Client: The target is a PadR family transcriptional regulator.

Target sequence: MDIQLKKGMLDVCVLAALKREESYGYKIITDIAPYIEISESTLYPILKRLESAGAVTTRSKAFNGRLRKYYAITEKGKEKIREFAADFEEMKKIYRFIAENNGHDEKGMV

Starting minibinder: SALEKIYEARKAAMSKLFSAVKKYLAELDKKALKEMKDLELEFSFEFYEAYRDGEDAGDPALGLRKMREVIVGTLRSMANIIREGRRRHRRRLQ

Predicted starting complex, target first:
């Protein structure tokens, strides 16, 4: 898989994990593990980038003498999910064209 | 960096501790073992985050303080899980 495409997919996977409710680092890793396994060293830069872009916000809560940082998706973050979905739909159209020219039927319908 | 070496050394020490405790809980209490495995994953992310916060800020003292807080909180949670696992085990013997 192309590195740039994988990076874009990972960003949206993290945002998707936050869409229903706020979450925290280890829970994000475990929630997306069925689809793609990532380490903390992969997730941390993604979260920092998304926070810098305004796609997520953070808050910290004390718990047993430590701080647990929670991440919540913003409206800008939801926009990024929608943009990815739209881009993917366009990519599917291109894929169908390629598959038709590479499959058993030479000619796609216009 | 000096902060990175401290991070790696303390991460390794905590990993050994988690391994020993999980072995103990495997014979003692299935619920406590599961909770300990979850705590280990939580520690791994939070400890890395603490280390990176120090590195990204160019502030080793901040990183050391945050890393200490994660360890202390993790040890407290670990003790609680062990205590409850031992309580449940004792009740099963009665």
């Amino acid at each position: 898989m192309d590195i740039q495409l994988k990076k874009g997919m990972l960003d949206v996977c993290v945002l998707a994990a936050l869409k229903r409710e706020e979450s925290y680092g280890y829970k994000i890793i475990t929630d997306i593990a069925p689809y793609i396994e990532i380490s903390e060293s992969t997730l941390y830069p993604i979260l920092k980038r998304l926070e810098s872009a305004g796609a997520v916000t953070t808050r910290s809560k004390a718990f047993n003498g430590r701080l647990r940082k929670y991440y919540a998706i913003t409206e800008k973050g939801k926009e990024k999910i929608r943009e990815f979905a739209a881009d993917f739909e366009e990519m599917k159209k291109i894929y169908r064209f390629i598959a038709e020219n590479n499959g058993h039927d030479e000619k796609g319908m216009v | 960096s000096a902060l990175e070496k401290i991070y790696e050394a303390r991460k390794a020490a905590m990993s050994k501790l988690f391994s020993a405790v999980k072995k103990y809980l495997a014979e003692l209490d299935k619920k406590a073992l599961k909770e300990m495995k979850d705590l280990e994953l939580e520690f791994s992310f939070e400890f890395y985050e603490a280390y990176r916060d120090g590195e990204d800020a160019g502030d080793p003292a901040l990183g050391l303080r945050k890393m200490r807080e994660v360890i202390v909180g993790t040890l407290r949670s670990m003790a609680n899980i062990i205590r409850e696992g031992r309580r449940r085990h004792r009740r099963r013997l009665q």

Consultant: Every structure and binding effect discussed here is computed rather than measured.

Client: The first round puts E69N into the binder. What happens?

Consultant: Computed binding is essentially unchanged. E69, on helix 3, only grazes target R66, which suggests that its charge contributes little. The variant has no reliable model to show what asparagine does there. The starting design remains the template, meaning the best design so far, on which each round builds.

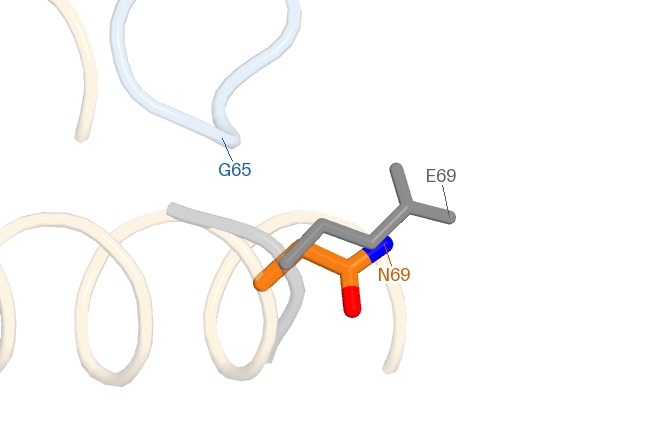
E69N near target G65, with the old side chain in gray, the new one in orange and the target in blue. Dashes in these pictures mark polar contacts in a single prediction; the text counts only contacts that most of the models share.

Client: What about R76E, on the same helix?

Consultant: It is expected to hurt, so the template keeps arginine. R76 lightly touches the target loop at N64 and G65. The variant cannot be placed with confidence, but a negative charge may be a poor match for the loop's carbonyl oxygens.

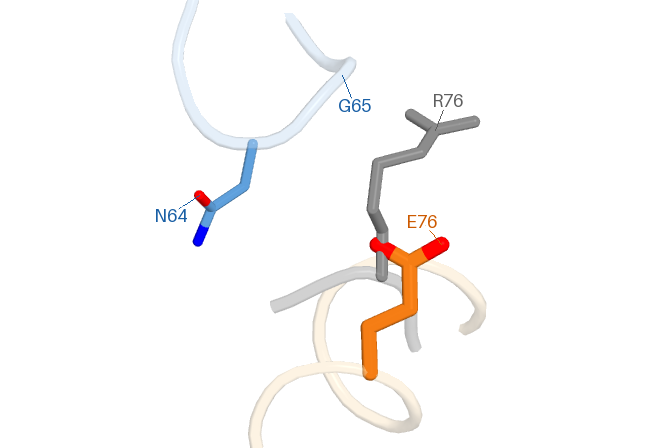
R76E beside target N64 and G65.

Client: And S44M, on helix 2?

Consultant: The calculation shows no real preference, and the template stays. Serine makes marginal contact with target E40. Methionine offers more nonpolar surface to no apparent benefit, and where it would sit is uncertain.

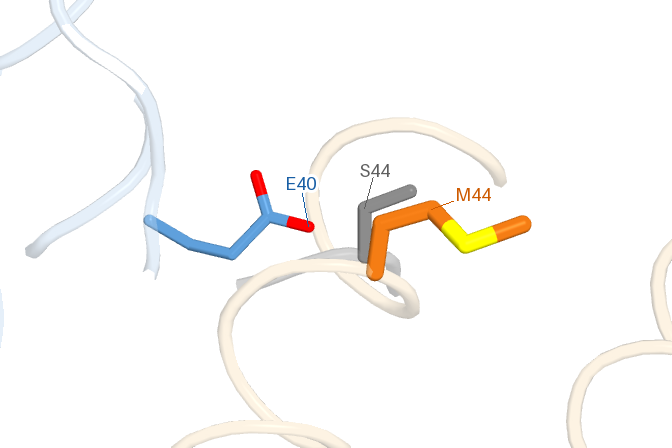
S44M beside target E40.

Client: How does L41E+E46W+G73E fare?

Consultant: It underperforms in silico and is dropped. In the template, L41 on helix 2 rests against target Y26, E46 forms salt bridges with target R66 and R68, and G73 on helix 3 skims target N64, G65 and R66. No dependable complex emerges for the variant. Lost nonpolar contact, lost charge pairing or crowding could each be responsible.

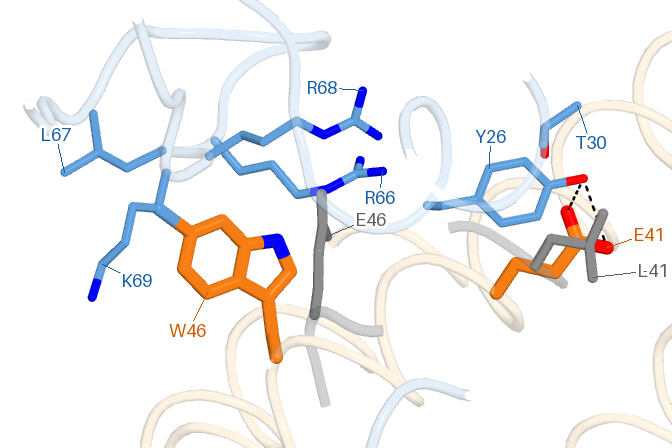
E46W and L41E with target Y26, T30, R66, L67, R68 and K69.

Client: What does E46K do alone?

Consultant: Computed binding goes down, so E46 stays. Lysine puts a positive charge where glutamate pairs with target R66 and R68. Repulsion is a reasonable inference, although the new arrangement is unresolved.

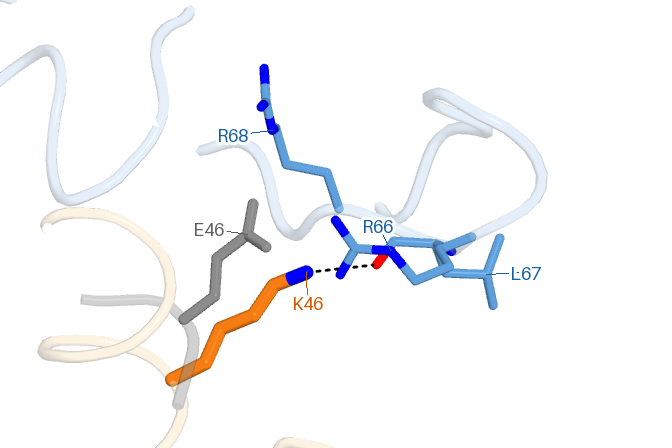
E46K with target R66, L67 and R68.

Client: How about R76M?

Consultant: The calculation disfavors it, and the template is unchanged. There is no trustworthy placement for this variant. Methionine is long, like arginine, but shares glutamate's inability to donate side-chain hydrogen bonds, so the target loop at N64 and G65 may prefer a donor.

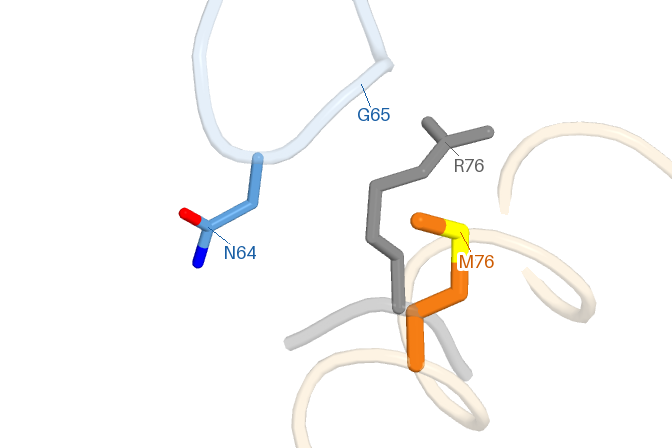
R76M beside target N64 and G65.

Client: What comes of E49A, on helix 2?

Consultant: Computed binding goes up, and this becomes the template. E49 lies against target Y44 and K69, with a salt bridge to K69 and a hydrogen bond to target Y71. Alanine keeps only the Y44 contact. Elsewhere, binder F45 gains contact with Y44 and binder S77 hydrogen-bonds to target R66, while binder E46 loses its bridge to R66. A smaller side chain may let the helices settle in a way that outweighs the lost polar contacts.

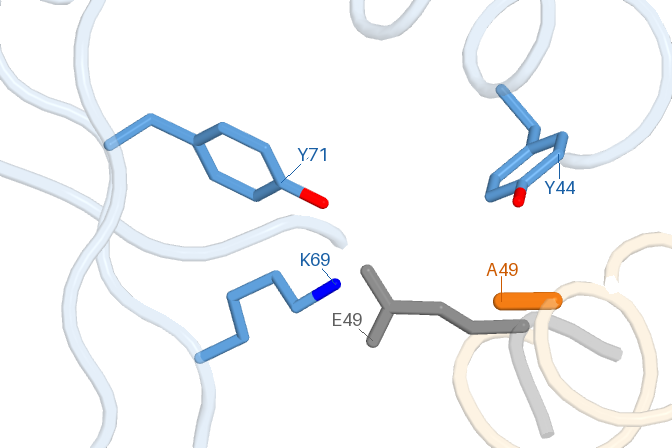
E49A with target Y44, K69 and Y71.

Client: From there, what does A49I+D56S+R76G do?

Consultant: It is expected to be a much weaker binder and is set aside. In the template, A49 sits against target Y44, D56 brushes the same ring, and R76 just reaches target G65. Branched isoleucine might crowd the ring and glycine might loosen helix 3, but the variant lacks a reliable structure and the effects cannot be separated.

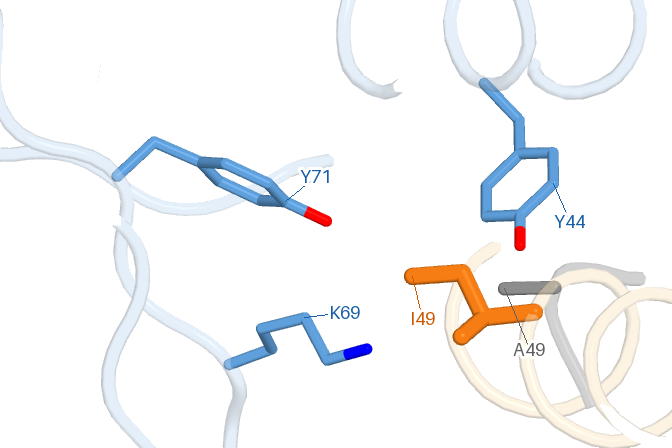
A49I with target Y44, K69 and Y71.

Client: And F45L?

Consultant: Computed binding goes down sharply, so F45 stays. From helix 2, its ring nestles among target G25, E40, L43 and Y44. Leucine is also hydrophobic, but probably cannot fill the space of a broad, flat ring. The prediction leaves its position unsettled.

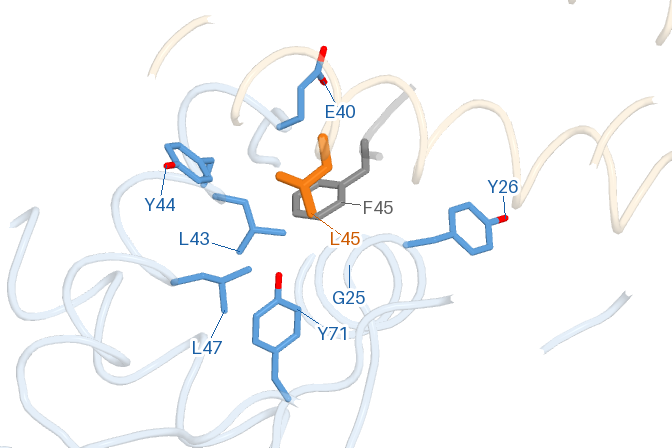
F45L among target G25, Y26, E40, L43, Y44, L47 and Y71.

Client: The next round is A20V+M36L+L41G. How does it compare?

Consultant: It outperforms the template in silico by a wide margin, and all three substitutions carry forward. Positions 20, on helix 1, and 36, on helix 2, have no persistent target contact before or after. Glycine reduces leucine's packing against target Y26 to a light touch, and neighboring binder E42 gains contact with target Y24. Removing bulk may permit a closer fit, though this round cannot credit any one substitution.

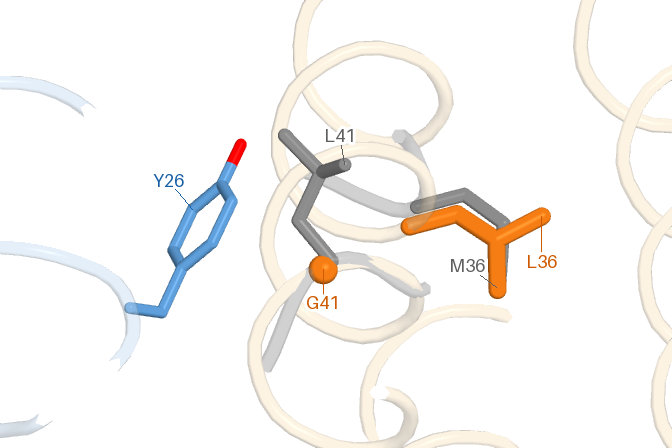
L41G and M36L with target Y26.

Client: What about L39Y+A49Y+R52F, all on helix 2?

Consultant: The calculation strongly disfavors it, and the template holds. L39 normally leans on target R66, while A49 and R52 both meet target Y44. The added aromatic rings may overcrowd this face, but with no credible complex to inspect, that is conjecture.

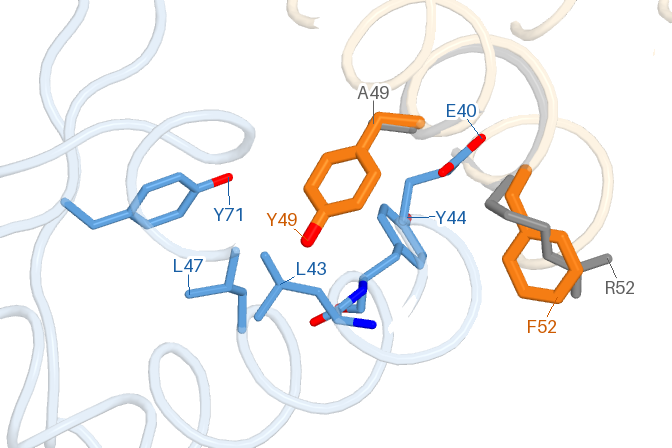
A49Y and R52F with target E40, L43, Y44, L47 and Y71.

Client: What happens with V20A, which restores the starting residue?

Consultant: It is expected to help, and gives the new template. Neither residue makes lasting contact with the target, yet binder D53 now presses against target Y44 and binder N80 hydrogen-bonds to target N64. The effect is presumably indirect, perhaps through how the binder's helices fit together. It also points to M36L, L41G or both as the source of the earlier gain.

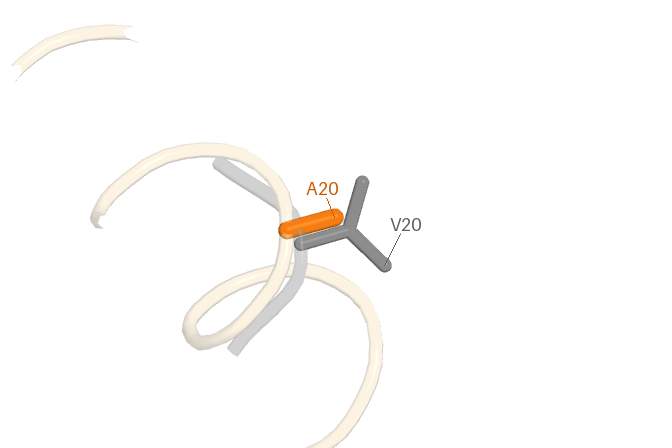
V20A, with no target residue close enough to be drawn.

Client: How does L33A+G41K+R52K do?

Consultant: It underperforms badly in silico and is not kept. Position 33, on helix 2, stays off the interface. K41 lies against target Y26, and K52 retains arginine's contact with target Y44, while binder N80 loses its bond to target N64. Bulk at 41 is one suspect, but the other substitutions may contribute.

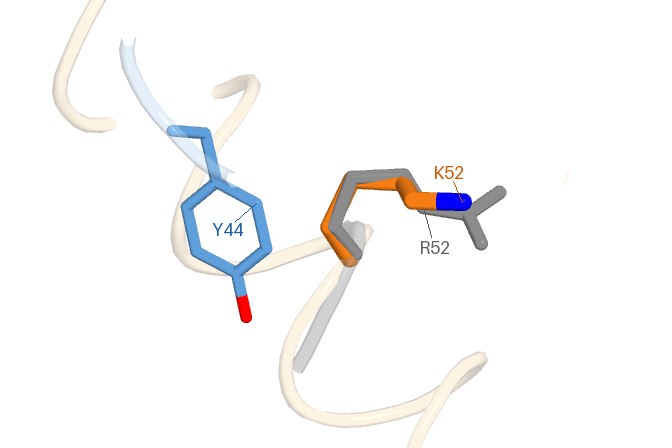
R52K beside target Y44.

Client: And G41H by itself?

Consultant: A much weaker binder is expected, so glycine stays. Histidine makes fuller contact with target Y26 than glycine does, and nothing else changes. The contacts alone do not explain the drop, though a side chain here may obstruct the best fit.

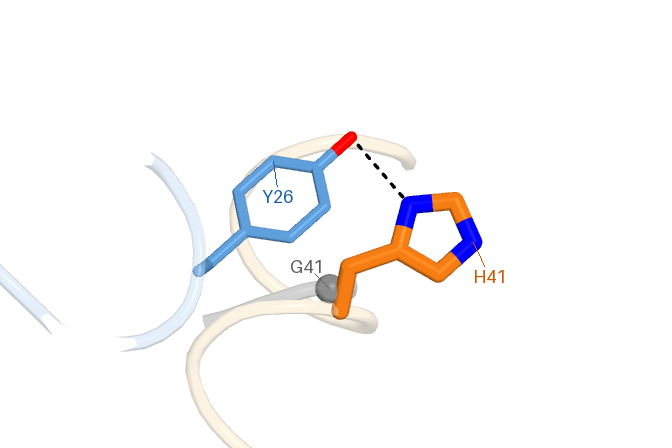
G41H beside target Y26.

Client: What is the result for G41W+Y48N+G73S?

Consultant: Computed binding goes down steeply, leaving the template as it is. Y48, on helix 2, spreads across target E40, S41 and Y44, a surface asparagine is unlikely to cover. The other substitutions add bulk where G41 approaches target Y26 and G73 approaches target G65 and R66. The variant's binding mode is uncertain, and any of these could matter.

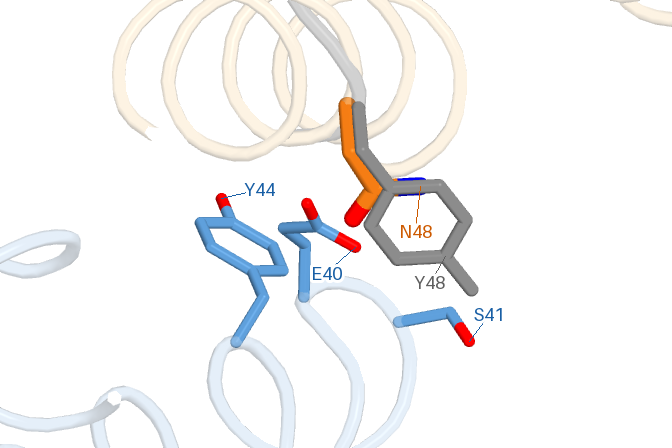
Y48N with target E40, S41 and Y44.

Client: How about S77N, on helix 3?

Consultant: It is disfavored by the calculation, so serine remains. Both residues hydrogen-bond to the backbone of target N64 and to target R66, and both rest against R66. Elsewhere, binder F45 gains target L47, but binder L39 and D53 lose their packing against target R66 and Y44 respectively, and binder S44 loses a hydrogen bond to target E40. The longer side chain may preserve its own bonds by shifting the binder.

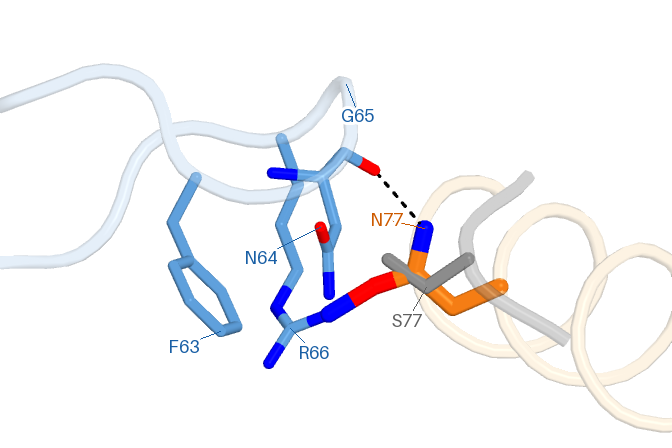
S77N with target F63, N64, G65 and R66.

Client: What does K37Y+A49F+I81N give?

Consultant: It is expected to hurt considerably and is discarded. Position 37, on helix 2, grazes target Y26 either way, and position 81, on helix 3, loses its faint contact with target N64. F49 reaches target L43 and L47 as well as Y44, but binder F45 trades Y44 for target I29, and binder L39 leaves target R66. The new ring may displace F45, although its effect is not isolated.

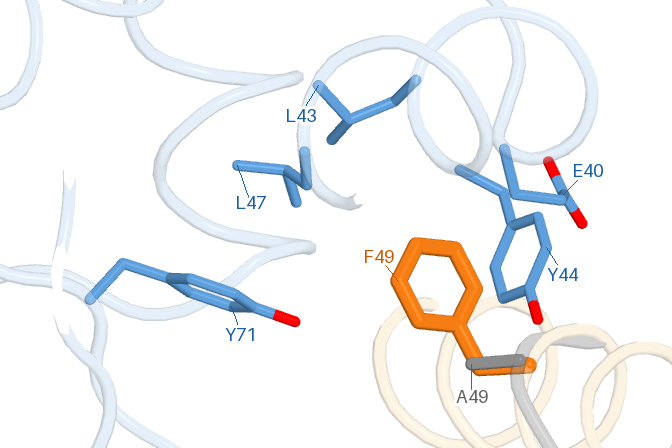
A49F with target E40, L43, Y44, L47 and Y71.

Client: And L39A?

Consultant: That underperforms in silico, so leucine is retained. L39 lies against target R66, whereas alanine makes no stable contact. Binder F45 gains target L47, but binder D53 loses its packing with target Y44 and its salt bridge to target K48, and binder N80 loses its bond to target N64. Leucine may steady the interface by supporting the arginine's nonpolar stem.

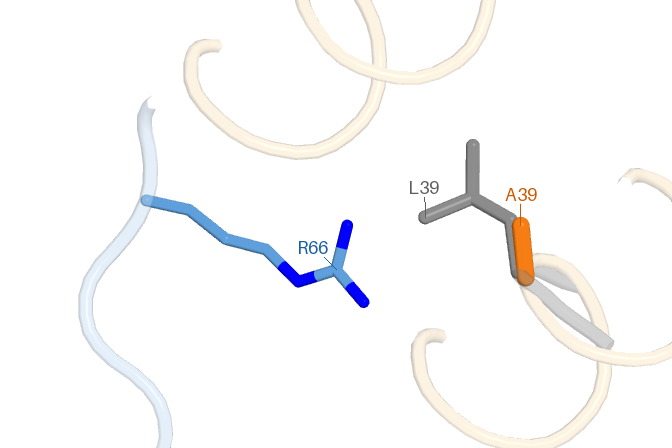
L39A beside target R66.

Client: What about G41A?

Consultant: The calculation disfavors it heavily, and the template keeps G41. Alanine settles against target Y26, binder D38 gains a hydrogen bond to that tyrosine, and binder F45 reaches target L47. However, binder E42 and D53 lose their packing with target Y24 and Y44 respectively, and binder N80 no longer bonds to target N64. Even a methyl group seems enough to change how the binder sits.

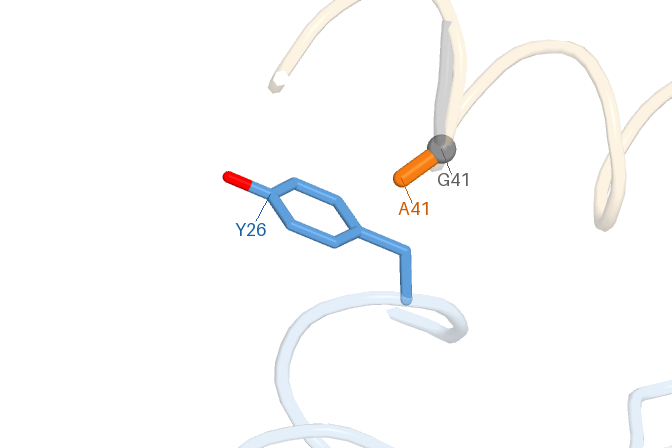
G41A beside target Y26.

Client: Which design comes out best overall?

Consultant: The one carrying M36L+L41G+E49A relative to the start. It is expected to be a much stronger binder than the starting design, and its interface is predicted with confidence.

Final sequence: SALEKIYEARKAAMSKLFSAVKKYLAELDKKALKELKDLEGEFSFEFYAAYRDGEDAGDPALGLRKMREVIVGTLRSMANIIREGRRRHRRRLQ

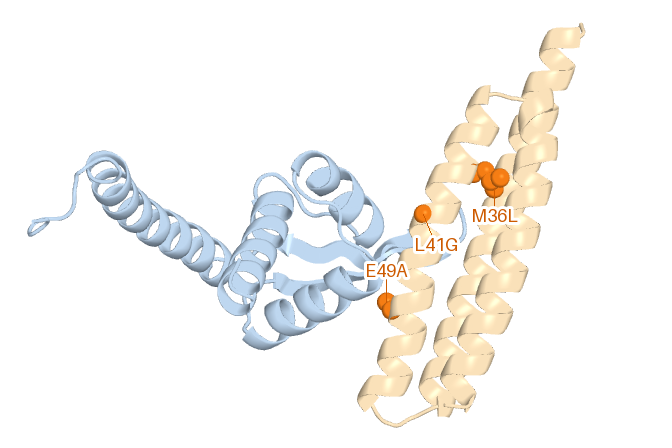
The whole final complex, with the target in pale blue, the binder in pale orange and the side chains that differ from the start as orange spheres.

Client: So what does this target want from a binder?

Consultant: The predictions favor an interface carried by helix 2, with aromatic rings flanked by very small residues. Binder F45 fills the patch formed by target G25, E40, L43 and Y44, and binder Y48 covers target E40, S41 and Y44. Glycine is preferred at binder position 41, opposite target Y26, and alanine at 49, against Y44.

Around that center, the modelled binder uses acidic E42 to pair with target R66 and R68, nonpolar L39 to support R66, and S44 to bond with target E40. Binder R52 and D53 meet target Y44, with D53 also bridging to target K48. On helix 3, the hydrogen-bond donors R76, S77 and N80 engage the target from N64 to R66, with serine preferred over asparagine at 77.

The predictions argue against a side chain at binder position 41, leucine at 45, positive charge at 46, valine at 20, trimming L39 or replacing R76. Bulky hydrophobic residues at 49 and loss of the ring at 48 also look unfavorable, though they appear only in combinations. Where the fit is tight, computed binding tends to benefit more from leaving room than from adding contact.